A nanobody against the signal recognition particle 19 kDa protein

The target is the signal recognition particle 19 kDa protein from Thermoprotei, an RNA-binding subunit of the particle that directs nascent proteins to the membrane. The nanobody sits at an exposed strand edge and reaches onto the adjoining sheet and loops.

Target sequence: MRNTQQRKIIIWPVYFDSRYPRKGGRRAPLSFSVENPSLDLIAKAARASGLKIIIDENSKHPKTWFDSKGRIIVYTDLKKSEVIKRIGRELRNICRKERKK

Starting nanobody: QVQLVESGGGLVQAGDSLTLSCAASGRTSSIATMGWFRQHPGKEREFVASIVLEFDETYYADSVKGRFTISRDDVKNMVYLQMNSLKPEDTAVYYCAALLEYIYTPDSSKYDYWGQGTQVTVSS

In silico complex, binder last:
């Protein structure tokens, strides 16, 4: 079954980048952020939270002149703030496992 | 464990239309993204079009936008490339390719499964 009425929510890796203040593009709290997160890491976290996503490796932000990392397109009825929280929680879980290893 | 077979290539004249088909077999339920690439003589494969199957999201190279349309038939496990207003510079071997992830990328090295290719020749 295809759900074409779900919202498309755009998620950029900078939303979870602990190097930036919120005014600089971060949207997740620092406790849900990591340093310079890759697109693959964000995608892994999104899948782990049960979100339906497309990984878009080619899109560049119109106003960014630095290396663009692409973006994630999330298909959901959730609000964007909830999507960010779920991804951030899974990012933290992934980082805890990597540190213990 | 996924097999892809292209068909529908041939010799046509500039301005003609042509439809390429890609039949998928094997573990087709694992396929998340299908794409078309083409290879001009002596050049690397270049992205033409792709479709992310669950979402019906389509992507096109700028050089084919408005002329080519990618579509699919889930019942037959087929993906199609409708090519309209063909030009001599569209002459190439066209490859069907597949990914097991919901990804848009023009990078051919990211695709896991490939067909054998079908020749399209457009004479002026």
């Amino acid at each position: 079954m295809r759900n074409t009425q779900q919202r498309k929510i755009i998620i950029w890796p900078v939303y979870f980048d602990s190097r930036y203040p919120r005014k600089g593009g971060r949207r997740a709290p620092l406790s849900f952020s990591v340093e310079n997160p890759s697109l693959d890491l964000i995608a892994k976290a999104a899948r782990a939270s049960g979100l339906k996503i497309i990984i878009d490796e080619n899109s560049k932000h119109p106003k960014t002149w630095f290396d663009s990392k692409g973006r994630i397109i999330v298909y959901t009825d959730l609000k964007k703030s909830e999507v960010i929280k779920r991804i951030g929680r899974e990012l933290r879980n992934i980082c805890r496992k990597e540190r213990k290893k | 464990q996924v097999q892809l077979v292209e068909s529908g290539g041939g010799l046509v004249q500039a301005g003609d239309s042509l439809t390429l088909s890609c039949a998928a077999s094997g573990r087709t339920s694992s396929i998340a993204t299908m794409g078309w690439f083409r290879q001009h003589p002596g050049k690397e494969r270049e992205f033409v079009a792709s479709i992310v199957l669950e979402f019906d999201e389509t992507y096109y190279a700028d050089s084919v936008k408005g002329r080519f349309t990618i579509s699919r038939d889930d019942v037959k496990n087929m993906v199609y490339l409708q090519m309209n207003s063909l030009k001599p510079e569209d002459t190439a071997v066209y490859y069907c390719a597949a990914l097991l992830e919901y990804i848009y990328t023009p990078d051919s090295s990211k695709y896991d499964y490939w067909g054998q290719g079908t020749q399209v020749t457009v004479s002026s």

Residues are numbered sequentially along each chain, with no antibody scheme applied. Every structure and binding outcome here is a computed prediction, and nothing has been measured.

The site centres on the target strand from I53 to D56, flanked by loop residues K52, E57 and N58, with K8 and Y75 on nearby strands. CDR3 runs alongside this edge, with binder Y102 and Y104 making main-chain hydrogen bonds to it. CDR2 gathers binder V52, F55 and E57 around target I54. Salt bridges join binder E54 to target K52, binder E57 to target K8, binder E101 to target R47, and binder K110 to target E57. Note that each chain has its own E57.

Each mutant is built on the best design so far, the incumbent, and compared with it. The starting nanobody is the first incumbent.

1. The K110→L mutant is set against the incumbent, and its predicted binding is far inferior. Binder K110, in CDR3, forms a salt bridge with target E57. Leucine is shorter and uncharged, and with it the nanobody has no reliable placement on the target. This suggests that the charge pair helps hold CDR3 at the end of the strand. The lysine stays.

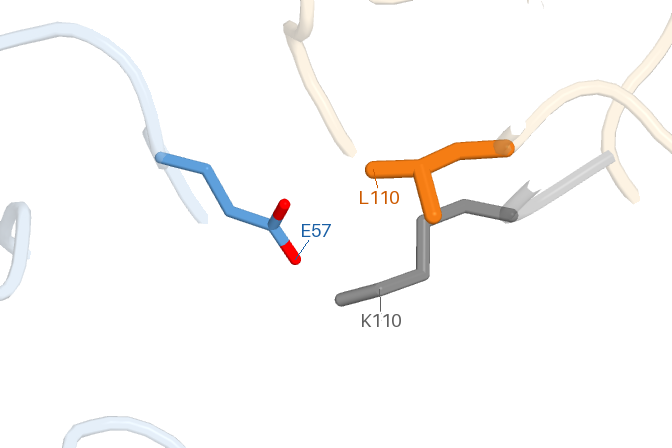
K110→L beside target E57, with the old side chain gray, the new one orange and target residues blue, as in all the close-ups. These views use one predicted model apiece and draw its polar contacts as dashes; only those that persist from model to model count as bonds in the text.

2. With Y59→H/K110→Q, predicted affinity falls steeply. Binder Y59, in CDR2, only grazes target I54 and I73, while K110 supplies the charge opposite target E57. Glutamine can hydrogen-bond but cannot form a salt bridge, and no well-defined complex emerges. The lost charge could be enough to explain this, although the histidine's share cannot be separated out. Neither edit is kept.

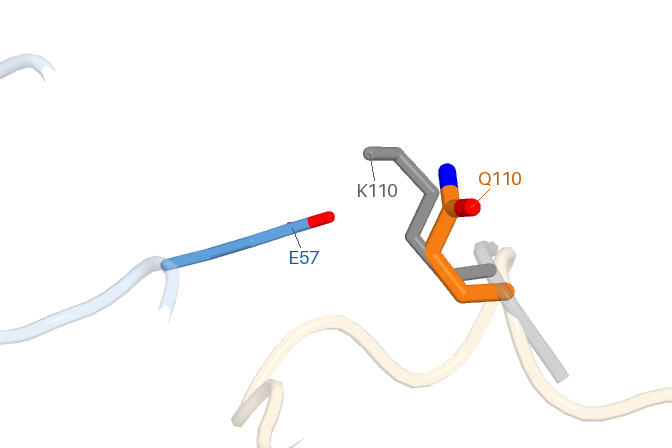
The K110→Q edit, shown with target E57.

3. The modelled interaction between the target and the Y102→E mutant suffers badly. Binder Y102 lies against target I54 and makes a main-chain hydrogen bond with target I55. Glutamate could in principle keep that bond, yet the binding mode becomes uncertain. Probably a carboxylate is a poor substitute for a ring beside the hydrophobic isoleucine. The edit is dropped.

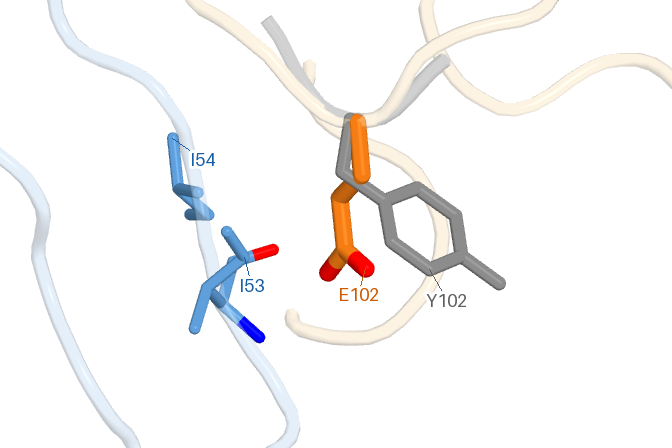
Y102→E, laid onto the earlier design's pose, with target I53 and I54.

4. For predicted binding, F55→D/D56→S/I103→F is severely detrimental. In CDR2, binder F55 covers target K52, I53, I54 and Y75, while binder D56 has no lasting contact. In CDR3, I103 rests on target I55 and E57. The mutant cannot be placed with any certainty. Aspartate on a largely nonpolar patch is a plausible culprit, but the bulkier residue at 103 or a changed loop shape around the serine could also contribute. The incumbent stands.

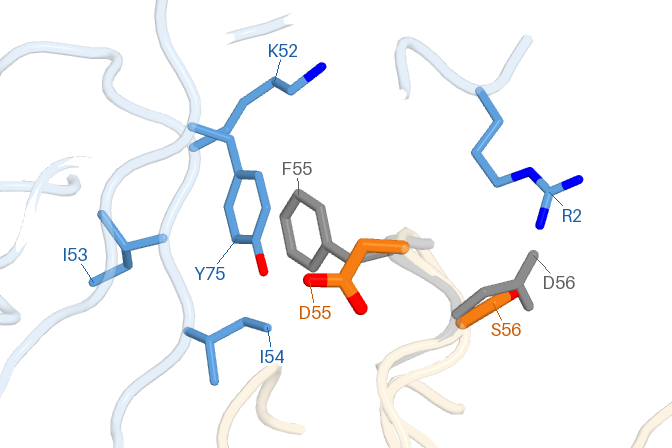
F55→D/D56→S, laid onto the earlier design's pose, with target K52, I53, I54 and Y75.

5. Compared with the incumbent, the F55→W mutant is about equal in predicted binding. Tryptophan still lies on target K52, I54 and Y75, losing only the contact with I53. The patch appears to accept a larger ring without rewarding it, and phenylalanine is retained.

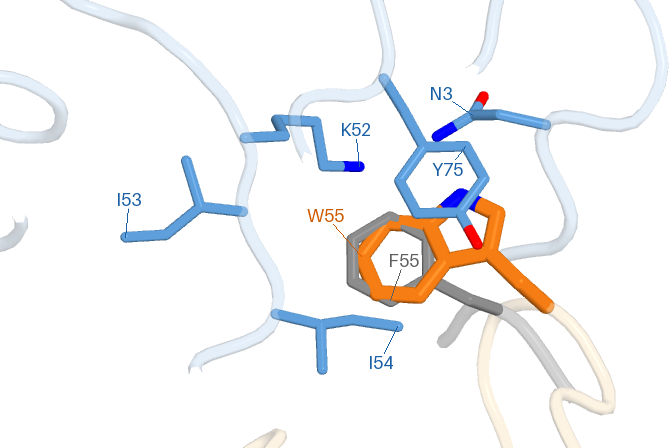
F55→W among target K52, I53, I54 and Y75.

6. With E57→I in the binder's CDR2, computed affinity is greatly diminished. This glutamate forms a salt bridge with target K8, hydrogen-bonds to target Y75, and leans on both I54 and Y75. Isoleucine leaves the complex poorly defined. It could offer nonpolar contact but neither polar interaction, so the carboxylate seems to be what is missed. The edit is discarded.

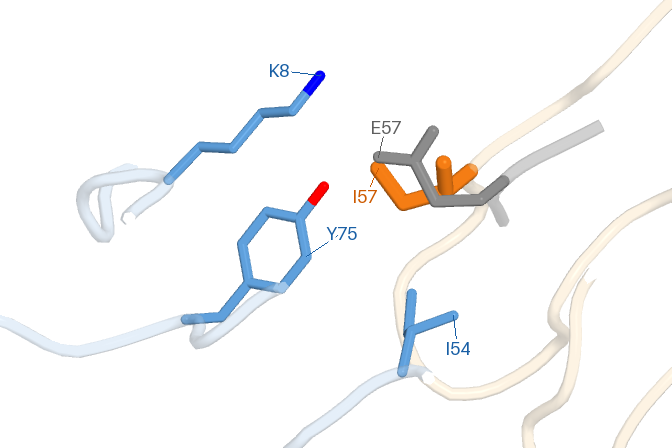
Binder E57→I with target K8, I54 and Y75.

7. Under Y104→D, the predicted interaction weakens drastically. Binder Y104 pairs its backbone with target I55 and E57, lies along target D56 and N58, and hydrogen-bonds to N58. The mutant finds no convincing binding mode. An aspartate here would sit close to target D56, and repulsion, perhaps together with lost packing, may unsettle the backbone pairing. The incumbent is unchanged.

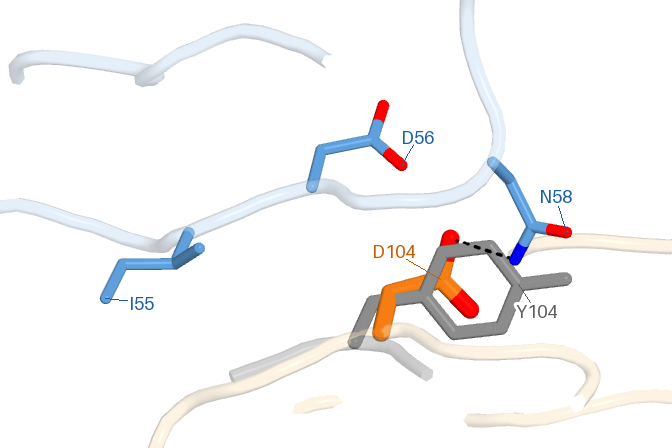
Y104→D alongside target I55, D56 and N58.

8. Y59→A is highly damaging to modelled binding. Binder Y59 makes only glancing contact with target I54 and I73, yet trimming it to a methyl group leaves the nanobody's position in doubt. Those contacts do not explain so large a loss. The ring may support neighbouring binder residues or shelter the interface, and it stays in place.

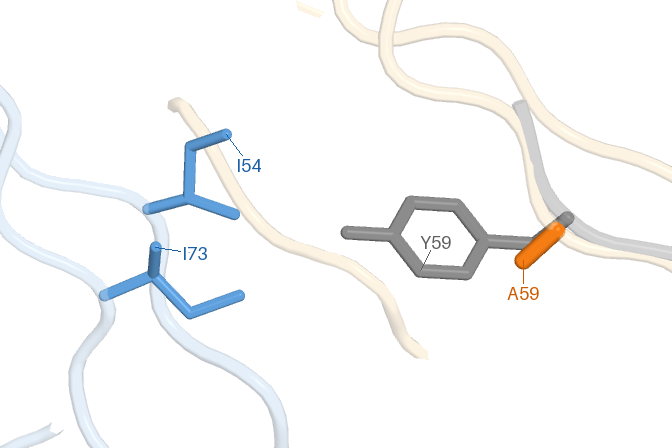
Y59→A near target I54 and I73.

9. The binder E57→W mutant falls far below the incumbent in predicted binding. The glutamate's links to target K8 and Y75 are again removed, and no dependable arrangement replaces them. Since both a branched aliphatic residue and a large aromatic one fail here, hydrophobic surface seems unable to stand in for the acid. Glutamate is kept.

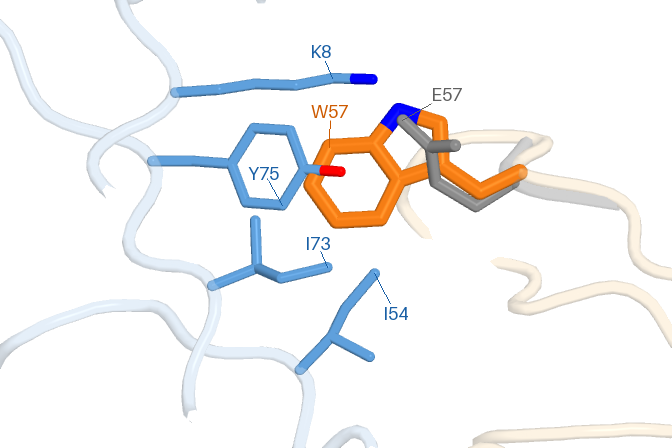
Binder E57→W, laid onto the earlier design's pose, with target K8, I54, I73 and Y75.

10. With E101→W, predicted affinity is diminished. Binder E101, in CDR3, forms a salt bridge with target R47. Tryptophan can stack against arginine, but no trustworthy complex appears to support that here. The loss is milder than for the substitutions at binder E57 or K110, suggesting a useful but less critical charge pair. The edit is not carried forward.

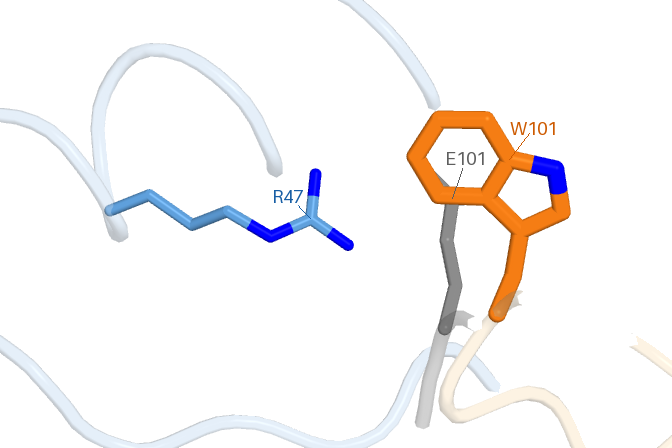
E101→W with target R47.

11. The computed interaction between the target and the K110→R mutant benefits. Arginine keeps the salt bridge that lysine made with target E57, so the partner is unchanged and the contacts alone do not explain the gain. Its longer reach and planar guanidinium group may meet the carboxylate with better geometry. That would fit the losses in both mutants that removed this charge. This mutant becomes the incumbent.

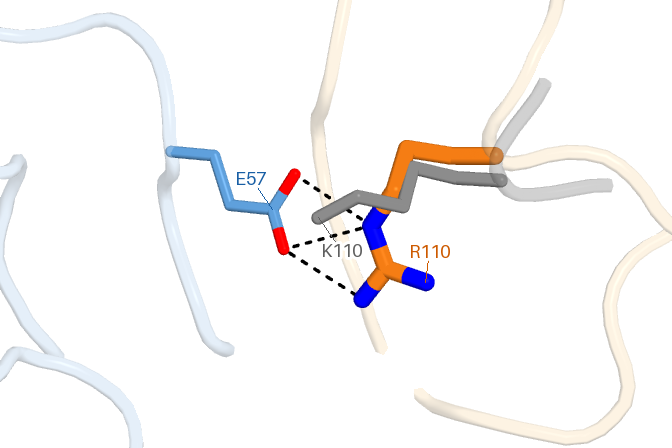
K110→R with target E57.

12. For predicted binding, binder E57→R is detrimental. Arginine still touches target I54, but the contacts with target Y75 disappear, and a positive charge now sits near target K8 where there was a salt bridge. This again points to a need for an acid. The penalty is smaller than with isoleucine or tryptophan, though those mutants lacked R110 and are not directly comparable. Glutamate remains.

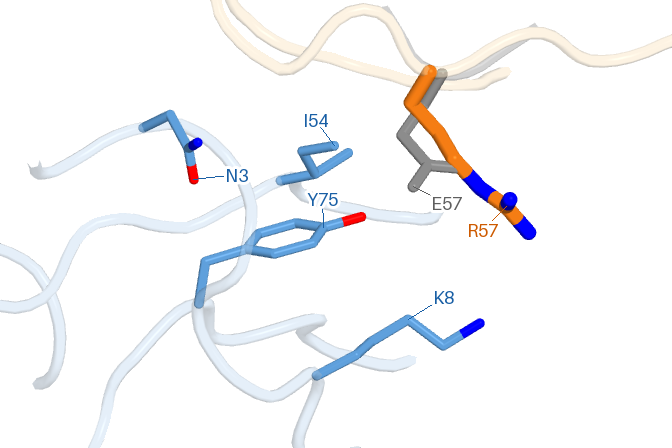
Binder E57→R with target K8, I54 and Y75.

13. Set against the incumbent, the F55→P mutant has inferior predicted binding. Proline keeps contact with target I54 and Y75 but no longer reaches K52 or I53. Tryptophan also gave up I53, at no evident cost, so the likelier causes are the loss of K52 or proline's constraint on the CDR2 backbone. The edit is set aside.

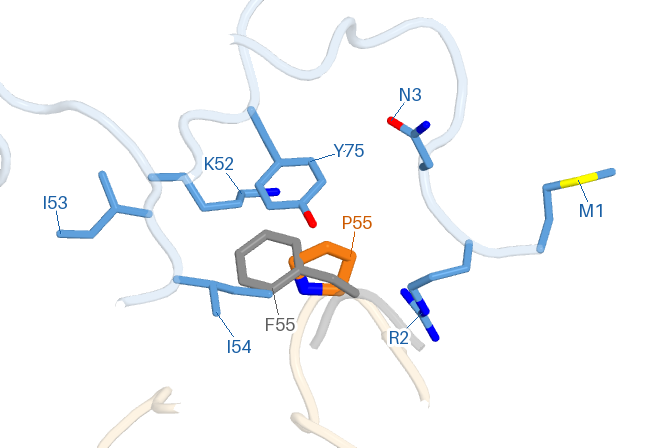
F55→P with target K52, I53, I54 and Y75.

14. With Y59→W/Y102→F, predicted affinity improves. Binder W59 settles against target I54, which the tyrosine only brushed. Binder F102 preserves both the contact with I54 and the main-chain bond to target I55, so the hydroxyl appears dispensable. Fuller hydrophobic cover of I54 is a reasonable explanation, but neither edit is tested alone. Both join R110 in the new incumbent.

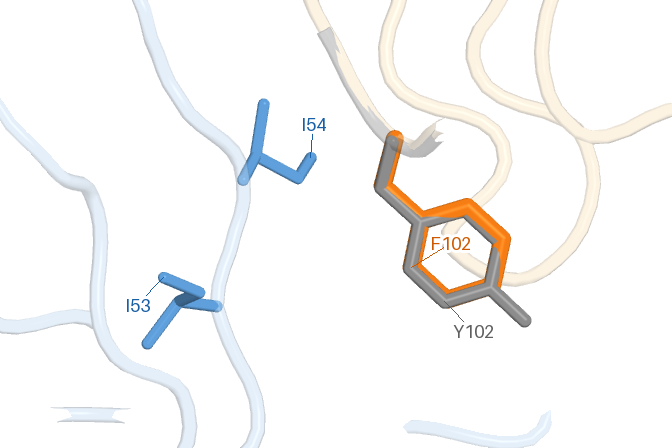
The Y102→F edit, shown with target I53 and I54.

15. Under F55→M/I103→R/P106→L, the modelled interaction strengthens. Binder M55 spans target K52, I54 and Y75, giving up I53. Binder R103 lies along target I55 and E57 as isoleucine did, and adds salt bridges to target E57 and to D40, on a helix. Binder L106 takes over proline's contact with target N58. The unedited binder T105 also regains a hydrogen bond to target E57 that it had in the starting design.

Arginine looks well suited, with an aliphatic stem for packing and a charged tip for the acids, but the gain belongs to the three edits as a set. All are carried forward.

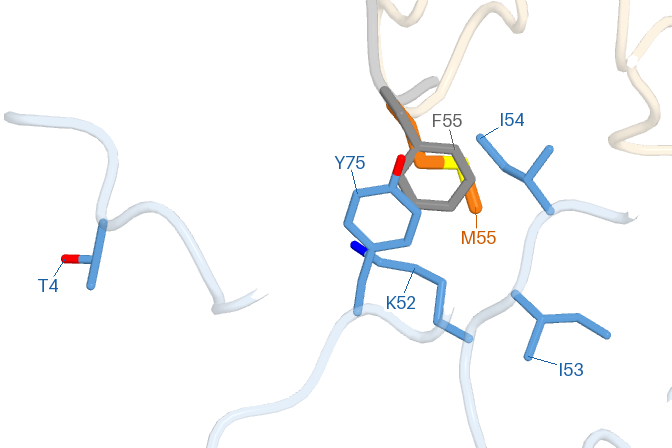
The F55→M edit among target K52, I53, I54 and Y75.

16. F102→L/R103→F/T105→L is strongly detrimental to computed binding. These CDR3 edits remove the ring against target I54, the charge that pairs with target D40 and E57, and the hydroxyl that bonds to target E57. The nanobody no longer adopts a well-determined position. Nonpolar groups facing these acids are a likely cause. Phenylalanine at 103 also appears in mutant 4, but never alone, so its own effect is unresolved. The incumbent holds.

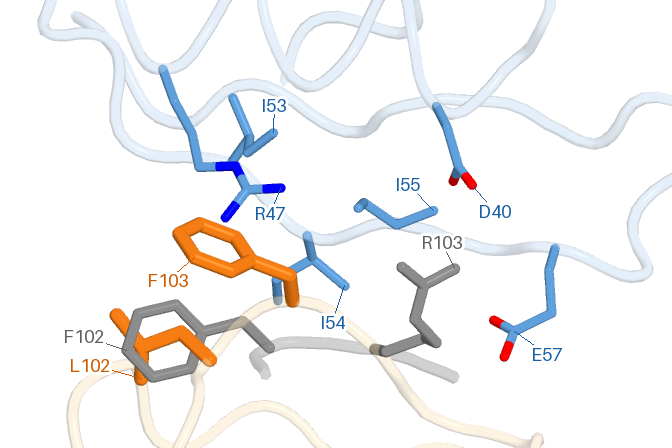
F102→L/R103→F with target D40, I54, I55 and E57.

17. The Y104→L mutant is superior to the incumbent in predicted binding. Leucine keeps the main-chain bonds to target I55 and E57 and the packing against target D56, but lets go of N58. Binder W59 now meets target N58 instead of I54, and binder E57 stops leaning on target Y75 while keeping its hydrogen bond. The smaller side chain may make room for the tryptophan to shift. Evidently the ring is not essential in this background, so aspartate's earlier failure more likely reflects its charge or polarity. The edit is kept.

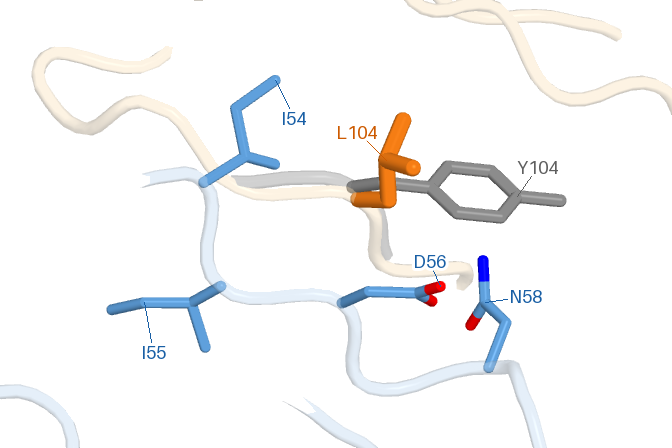
Y104→L alongside target I54, I55, D56 and N58.

The best design overall is mutant 17, which carries F55→M/Y59→W/Y102→F/I103→R/Y104→L/P106→L/K110→R. It is predicted to bind far better than the starting nanobody, and its interface is modelled with confidence.

Final nanobody: QVQLVESGGGLVQAGDSLTLSCAASGRTSSIATMGWFRQHPGKEREFVASIVLEMDETWYADSVKGRFTISRDDVKNMVYLQMNSLKPEDTAVYYCAALLEFRLTLDSSRYDYWGQGTQVTVSS

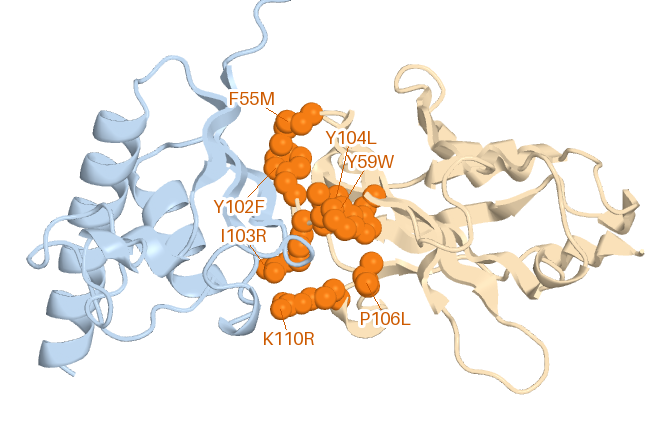
The whole final complex, with the target pale blue, the binder pale orange and the side chains that differ from the start as orange spheres.

The predictions favor a binder that pairs its CDR3 backbone with target I55 and E57 through positions 102 and 104. An aromatic ring suits 102 and leucine suits 104, while an acid at either is very costly. They also favor hydrophobic cover for target I54, supplied here by binder V52, M55 and F102. Position 55 accepts phenylalanine, tryptophan or methionine, all long enough to reach from target K52 to Y75, and fares worse with proline. Position 59 does well with a large aromatic residue and badly with alanine, however modest its contacts look.

Around this core, the predictions favor matched charges. Binder glutamates at 54, 57 and 101 face target K52, K8 and R47 respectively at the outset. The evidence is strongest for 57, since 54 is never varied and the bridge from 101 is not among the final contacts. On the acidic side, the preferred arrangement has binder R103, T105 and R110 around target E57, with R103 also reaching target D40. Above all, avoid trading these charged partners for hydrophobic side chains or setting like charges against each other.